Student: The target is TsaE, a tRNA threonylcarbamoyladenosine biosynthesis protein from Campylobacterota: MEVVAPLVDVESVAKSVIASVRKSAGESAVILLYGELAAGKTTLVSKIVELLGGGVATSPTFSLQQCYGAKLFHYDFYRVDFEEILSLGLIDEFEKSGWHFVEWADKELKVLLLDAGFTLFELNIEASGTKERKYRLKAIDA

The starting minibinder has 74 residues: SKEERKEERRELLRRISRDMRKAFSSGGDKDALREFLRKYRSSKSFDSSYSPEAKALIDRFARLVERRLYALSQ

Co-folded model of the target and the binder:
């Protein structure tokens, strides 16, 4: 999936992401979000959570994880490295059934999740002119 | 099957993650870290049972334990 959309149109992008993940993933998936600071990663995840009935999302920057019901999880690893993620037992959280949205995952975490057989997607958000973003979602095969 | 192989890697991940956290919780006990490495770096562990993906998982955790052991030796 690849979409160029205005920033104000995040809901249509969120619907497209939901549809694409449902087509490929079944009940569980890990979605790694890439983009510069302020690219709109948290805004997109918040809209997805809202559309899936998870209520109003709050940023997980300080808590590392926010859970929305039993099936939606949002992570922000900006402030932690790979060793801390493993030492805190956060890798065990990805075993929970549902969708896991991960901001700021490092390369070692991605490769570990692939090696362990998790269903992975990458979602890239790039600036496209002054008021638009380019969104690209792809499934990553192990 | 492919699903069975994924579940085997998931079981390994759960076990090795737990073992590493236990070794780290020993408060700098080098013997706990060495015991982890004996379990996961033995030639028997690498020789026969593990797929390349499972060996990669083991290597990632073992490298972290090796770095911690080296740091405690400085």
């Amino acid at each position: 999936m690849e979409v160029v959309a205005p920033l104000v149109d995040v809901e249509s992008v969120a619907k497209s992401v939901i549809a694409s993940v449902r087509k490929s993933a079944g009940e569980s998936a890990v979605i790694l979000l890439y983009g510069e600071l302020a690219a709109g990663k948290t805004t997109l995840v918040s809209k997805i959570v809202e559309l899936l009935g998870g209520g109003v999302a709050t940023s997980p920057t300080f808590s590392l994880q926010q859970c929305y019901g039993a099936k939606l999880f949002h992570y922000d690893f900006y402030r932690v490295d790979f060793e801390e993620i493993l030492s805190l037992g956060l890798i065990d959280e990805f075993e929970k059934s549902g969708w896991h949205f991960v901001e700021w995952a490092d390369k070692e975490l991605k490769v570990l999740l692939l090696d362990a057989g998790f269903t992975l997607f990458e979602l890239n958000i790039e600036a496209s002119g002054t008021k638009e973003r380019k969104y690209r979602l792809k499934a990553i095969d192990a | 099957s492919k699903e069975e192989r994924k579940e085997e890697r998931r079981e390994l991940l759960r076990r090795i993650s737990r073992d590493m956290r236990k070794a780290f919780s020993s408060g700098g006990d080098k013997d706990a870290l060495r015991e982890f490495l004996r379990k996961y770096r033995s030639s028997k562990s690498f020789d026969s049972s593990y797929s390349p993906e499972a060996k990669a998982l083991i290597d990632r955790f073992a490298r972290l334990v090796e770095r911690r052991l080296y740091a405690l030796s400085q």

Where do they meet?

Tutor: The binder's first and third helices cover a mostly helical site, where the target's hydrophobic Leu86, Ile91, Leu112 and Phe118 lie among acidic Glu83, Asp92, Glu95 and Asp115. All structures and outcomes here are computed, not measured.

Student: In the binder, Lys6 on the first helix touches the target's Gly117. Arg60, on the third, meets Val111 and Leu112 and forms a salt bridge with Asp115. What does Lys6Gln/Arg60Asn do to binding?

Tutor: Predicted binding becomes much weaker, with no reliable pose. Removing positive charge beside an acidic surface may hurt, but the substitutions can't be judged separately.

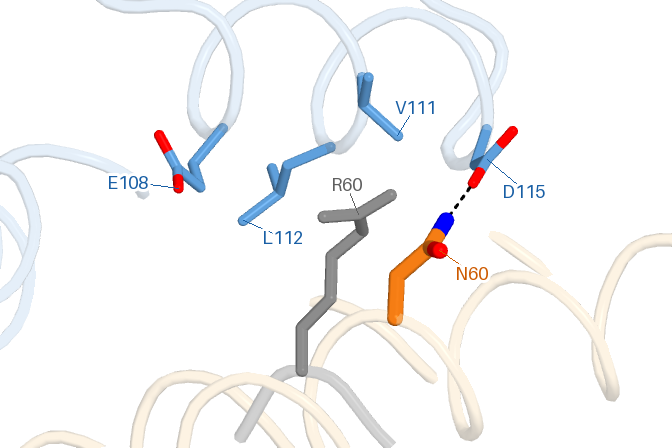
Arg60Asn near Val111, Leu112 and Asp115, with the old side chain gray, the new one orange and target residues blue. The close-ups each come from a single predicted structure, whose polar contacts are dashed; only those that persist from model to model count as bonds in the text.

Student: The binder's Leu64 rests against the target's Glu83 and Leu86. Predict how Arg60Leu/Leu64Glu affects engagement.

Tutor: Probably weaker engagement. Leu60 touches Phe82 instead of arginine's partners, and Glu64 keeps only Glu83. Leucine can't hydrogen-bond through its side chain, and glutamate brings like charges together; either could contribute.

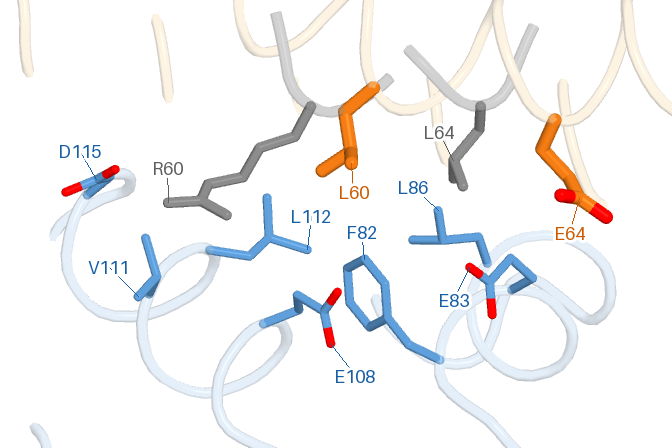
Arg60Leu/Leu64Glu with the target's Phe82, Glu83, Leu86 and Asp115.

Student: The binder's Glu53 lies against the target's Asp115. What's the likely effect of Lys6Asp/Glu53Asp, which also replaces the lysine beside Gly117?

Tutor: A large predicted loss, and no dependable placement. Reversing the charge at 6 while keeping an acid at 53 plausibly suits this acidic site poorly.

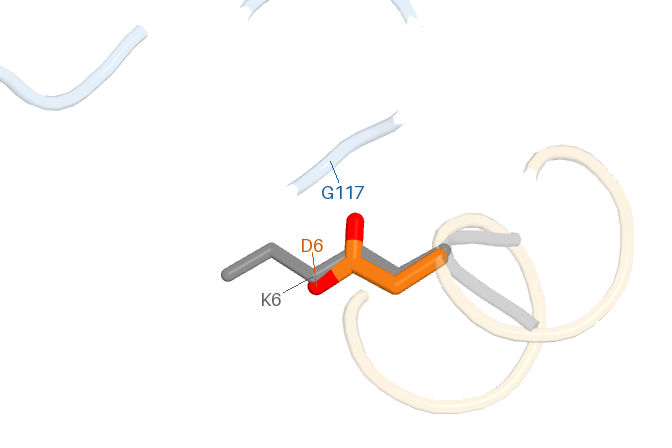
Lys6Asp beside the target's Gly117.

Student: The binder's Arg10 pairs with Glu95, touches Phe118 and hydrogen-bonds to the backbone of Ala116 and Gly117. Gain, loss or no change from Arg10Phe?

Tutor: A large loss in the model, which finds no convincing complex. Phenylalanine offers neither charge nor side-chain hydrogen bonds, so arginine's polar network probably anchors this end.

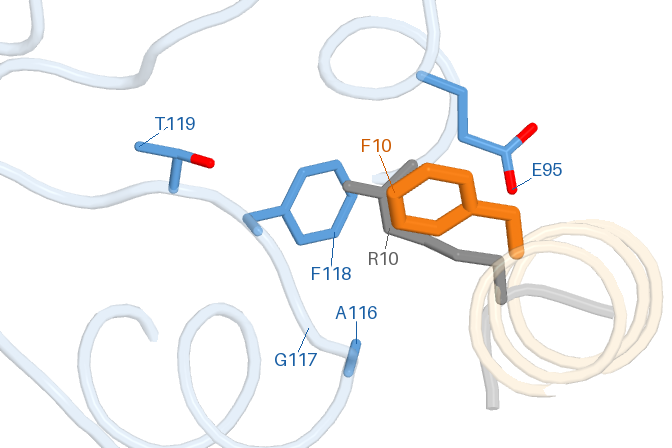
Arg10Phe with the target's Glu95, Ala116, Gly117 and Phe118.

Student: The binder's Glu11 and Asp59 make no lasting target contact. What follows from Glu11Lys/Asp59Arg?

Tutor: Predicted binding is essentially unchanged. Neither new residue engages the target, suggesting that positive charge offers little without a partner.

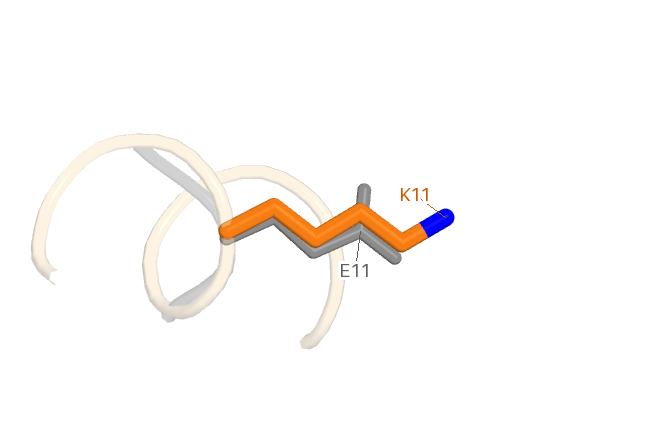
Glu11Lys, with no target residue close enough to show.

Student: The binder's Met20 sits on Leu86, and its Leu57 on Asp115 and Ala116. What do you predict for Met20Arg/Leu57His?

Tutor: Probably far weaker engagement, without a settled pose. Both hydrophobic side chains become more polar, which may spoil their packing.

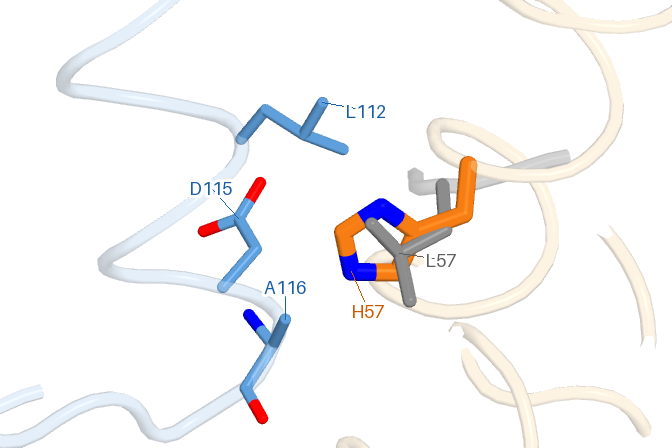
Leu57His near the target's Leu112, Asp115 and Ala116.

Student: Back to the binder's glutamate against Asp115: what's the likely effect of Glu53Gln alone?

Tutor: Likely a gain in predicted binding, making this the best design so far. Gln53 still touches Asp115. It has a similar shape but no charge, so it presumably relieves repulsion.

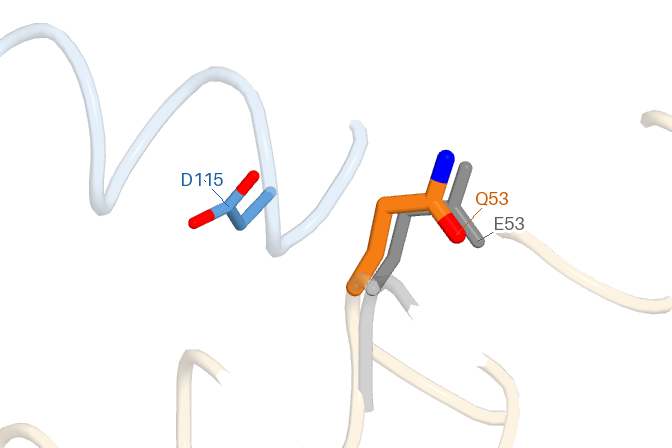
Glu53Gln beside the target's Asp115.

Student: We keep Gln53, then. The binder's Arg9 hydrogen-bonds to Asp115's backbone and touches Ala116. Gain, loss or no change from Arg9His/Gln53Tyr?

Tutor: A large computed loss. Both still reach Asp115, but His9 leaves Ala116, while the binder's Leu13 loses Phe118 and Met20 shifts from Leu86 to Ser87. The rings may unsettle the fit, though neither is tested alone.

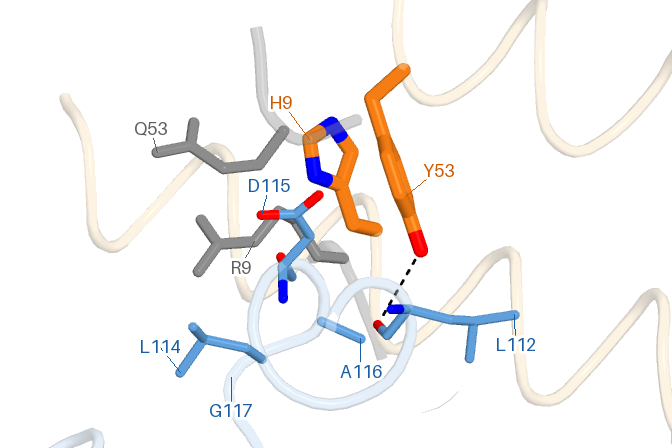
Arg9His/Gln53Tyr near the target's Asp115, Ala116 and Gly117.

Student: Arg60 still pairs with Asp115, and Leu64 covers Glu83 and Leu86. What consequence does Arg60Gln/Leu64Val have?

Tutor: Predicted binding becomes stronger, and both carry forward. Gln60 keeps Val111 and Leu112 and hydrogen-bonds to Asp115 and Leu112's backbone. Val64 touches Phe82 and Glu83, and the binder's Phe24 also reaches Glu83. Smaller side chains may seat better together, and the salt bridge appears dispensable.

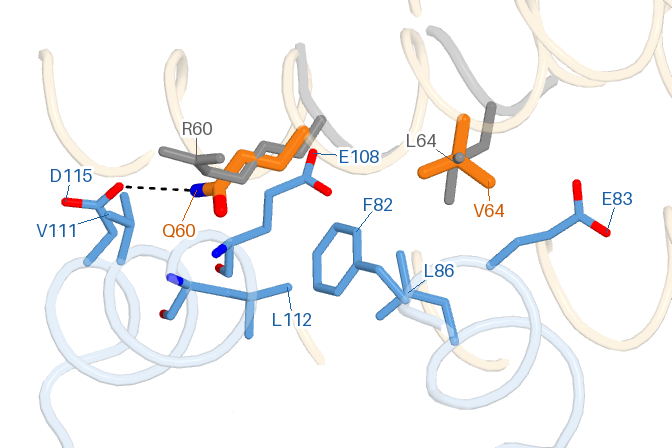
Arg60Gln/Leu64Val with the target's Phe82, Glu83, Leu112 and Asp115.

Student: In this design, the binder's Ser17 hydrogen-bonds to Asp92 and Met20 contacts Leu86. Predict engagement for Ser17Pro/Met20Gly.

Tutor: Probably much weaker, with no trustworthy pose. Both interacting side chains go, and proline and glycine tend to destabilize helices, so the first helix itself may suffer.

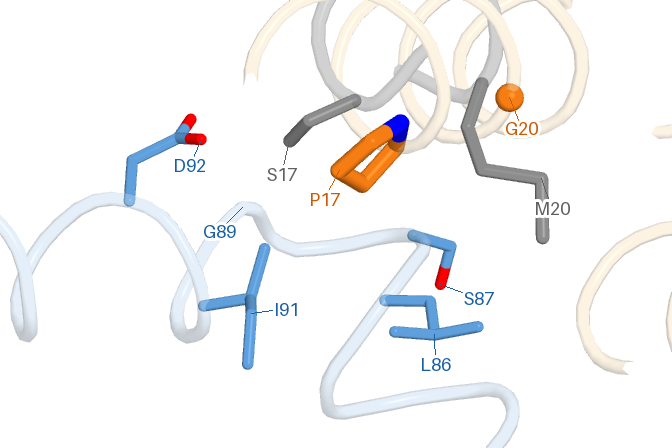
Ser17Pro/Met20Gly laid onto the earlier design's pose, near the target's Leu86 and Asp92.

Student: Ala71, late in the binder's third helix, has no consistent target contact. What's the likely effect of Ala71Glu?

Tutor: No real change is expected. Glu71 comes near the target's Glu83, but repulsion is perhaps mild at the interface's edge.

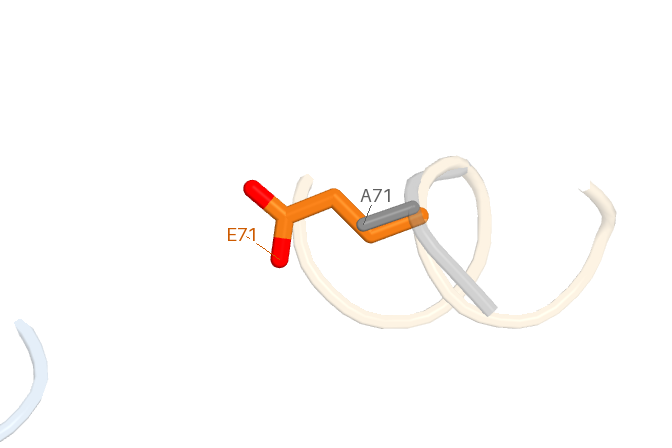
Ala71Glu, shown without any target residues.

Student: The binder's Ala56 only grazes Asp115, while Gln60 hydrogen-bonds to it and to Leu112. Gain, loss or no change from Ala56Asn/Gln60Lys?

Tutor: No appreciable change in the prediction. Asn56 hydrogen-bonds to Asp115 and Lys60 pairs with Glu108. However, the binder's Arg67 loses Glu108 and Arg10 loses its bonds to the target backbone, so the exchanges may cancel.

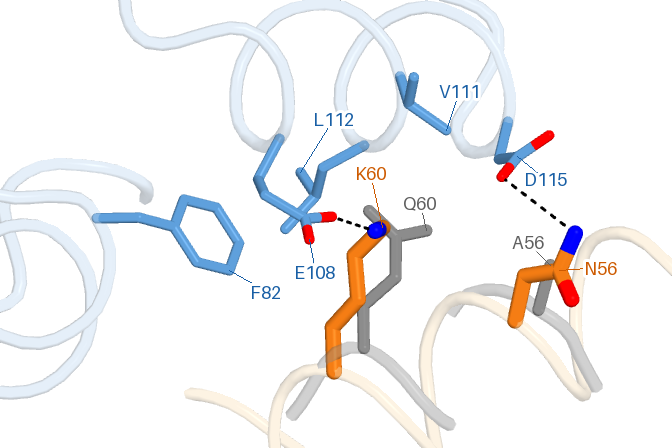
Ala56Asn/Gln60Lys with the target's Glu108, Leu112 and Asp115.

Student: The binder's Gln53 now just brushes Asp115, and Leu57 meets Leu112, Asp115 and Ala116. What does Gln53His/Leu57Ile do?

Tutor: Modelled binding becomes stronger, giving a new best design so far. His53 rests against Asp115 and hydrogen-bonds to it, while Ile57 keeps leucine's partners. The new bond or isoleucine's shape could be responsible.

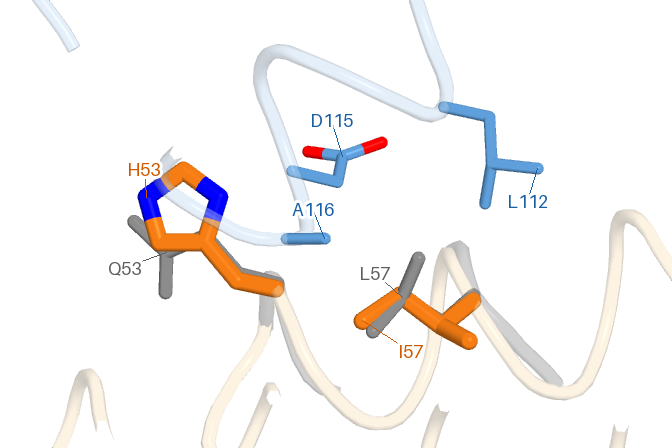
Gln53His/Leu57Ile near the target's Leu112, Asp115 and Ala116.

Student: With those kept, His53 and Ala56 both touch Asp115. Your prediction for His53Gln/Ala56Gly?

Tutor: Probably no change in engagement. Gln53 stays against Asp115 without the hydrogen bond, Gly56 hardly reaches it, and Gln60 switches its bonding to Glu108's backbone. The histidine's bond seems optional.

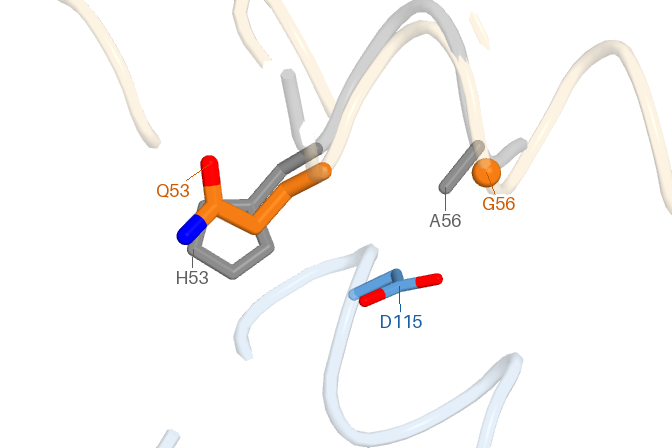
His53Gln/Ala56Gly beside the target's Asp115.

Student: What's the likely effect of Met20Leu/Ala56Gly, changing the binder's contacts with Leu86 and Asp115 respectively?

Tutor: Likely no real change in computed binding. Leu20 keeps Leu86 and adds Ser87, while Gly56 again pulls away from Asp115. Another sizeable hydrophobic residue apparently serves at 20.

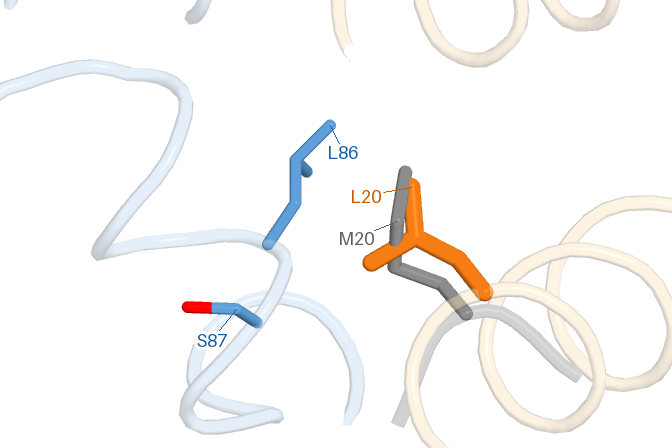
Met20Leu with the target's Leu86 and Ser87.

Student: Glu35, on the binder's second helix, has no steady partner on the target. Gain, loss or no change from Glu35Ala/His53Gln, which again replaces the histidine bonded to Asp115?

Tutor: No change is predicted. Ala35 stays out of the interface, and Gln53 still touches Asp115, which may be enough.

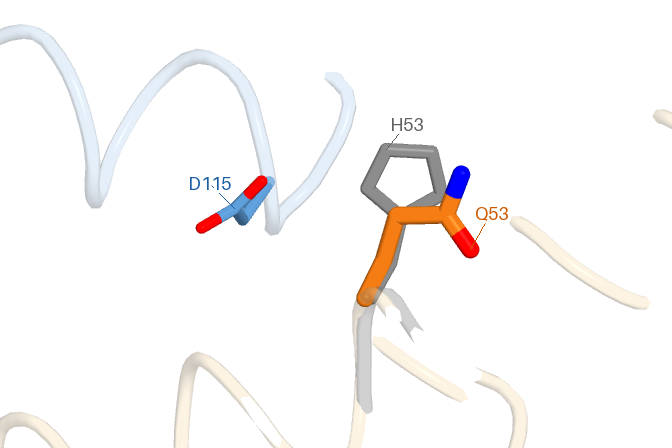
His53Gln next to the target's Asp115.

Student: The binder's Glu7 also lacks a regular target contact. What consequence does Glu7Ala/His53Gln have?

Tutor: Predicted binding stays about the same. Ala7 doesn't engage the target, and Gln53 contacts Asp115 as before. The repeated tolerance of glutamine hints that Ile57 contributed to the earlier gain, though no variant changes it alone.

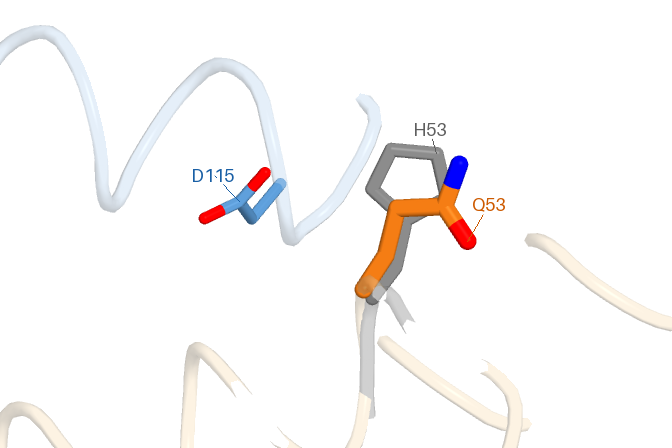
His53Gln against the target's Asp115.

Student: Which design comes out best overall?

Tutor: The one carrying Glu53His/Leu57Ile/Arg60Gln/Leu64Val. It is predicted to bind far better than the start, with a confidently modelled interface: SKEERKEERRELLRRISRDMRKAFSSGGDKDALREFLRKYRSSKSFDSSYSPHAKAIIDQFARVVERRLYALSQ

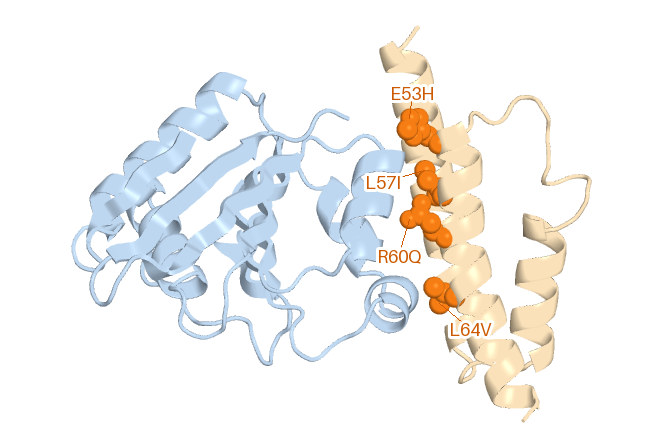
The final complex, with the target pale blue, the binder pale orange and side chains that differ from the start as orange spheres.

Student: So what does this target want from a binder?

Tutor: The predictions favor hydrophobic packing bordered by well-placed polar groups. On the binder's first helix, they favor Arg10 bonding to Glu95 and the neighboring loop backbone, with methionine or leucine at 20 over Leu86. The best design also retains Lys6 and Arg9 near that loop, Leu13 on Ile91 and Phe118, Arg14 at Glu95, and Ser17 and Arg21 at Asp92.

On the third helix, they favor glutamine or histidine at 53 beside Asp115, hydrophobic Ile57 and Phe61 against Leu112, a long polar side chain such as glutamine at 60, and compact valine at 64.

They disfavor an acid at 53 and phenylalanine at 10. Judging only from paired substitutions, they also disfavor losing Lys6 or Arg9, polar replacements at 20, 57 or 64, and helix breakers at 17 and 20. Changing charges away from the interface brings no predicted benefit.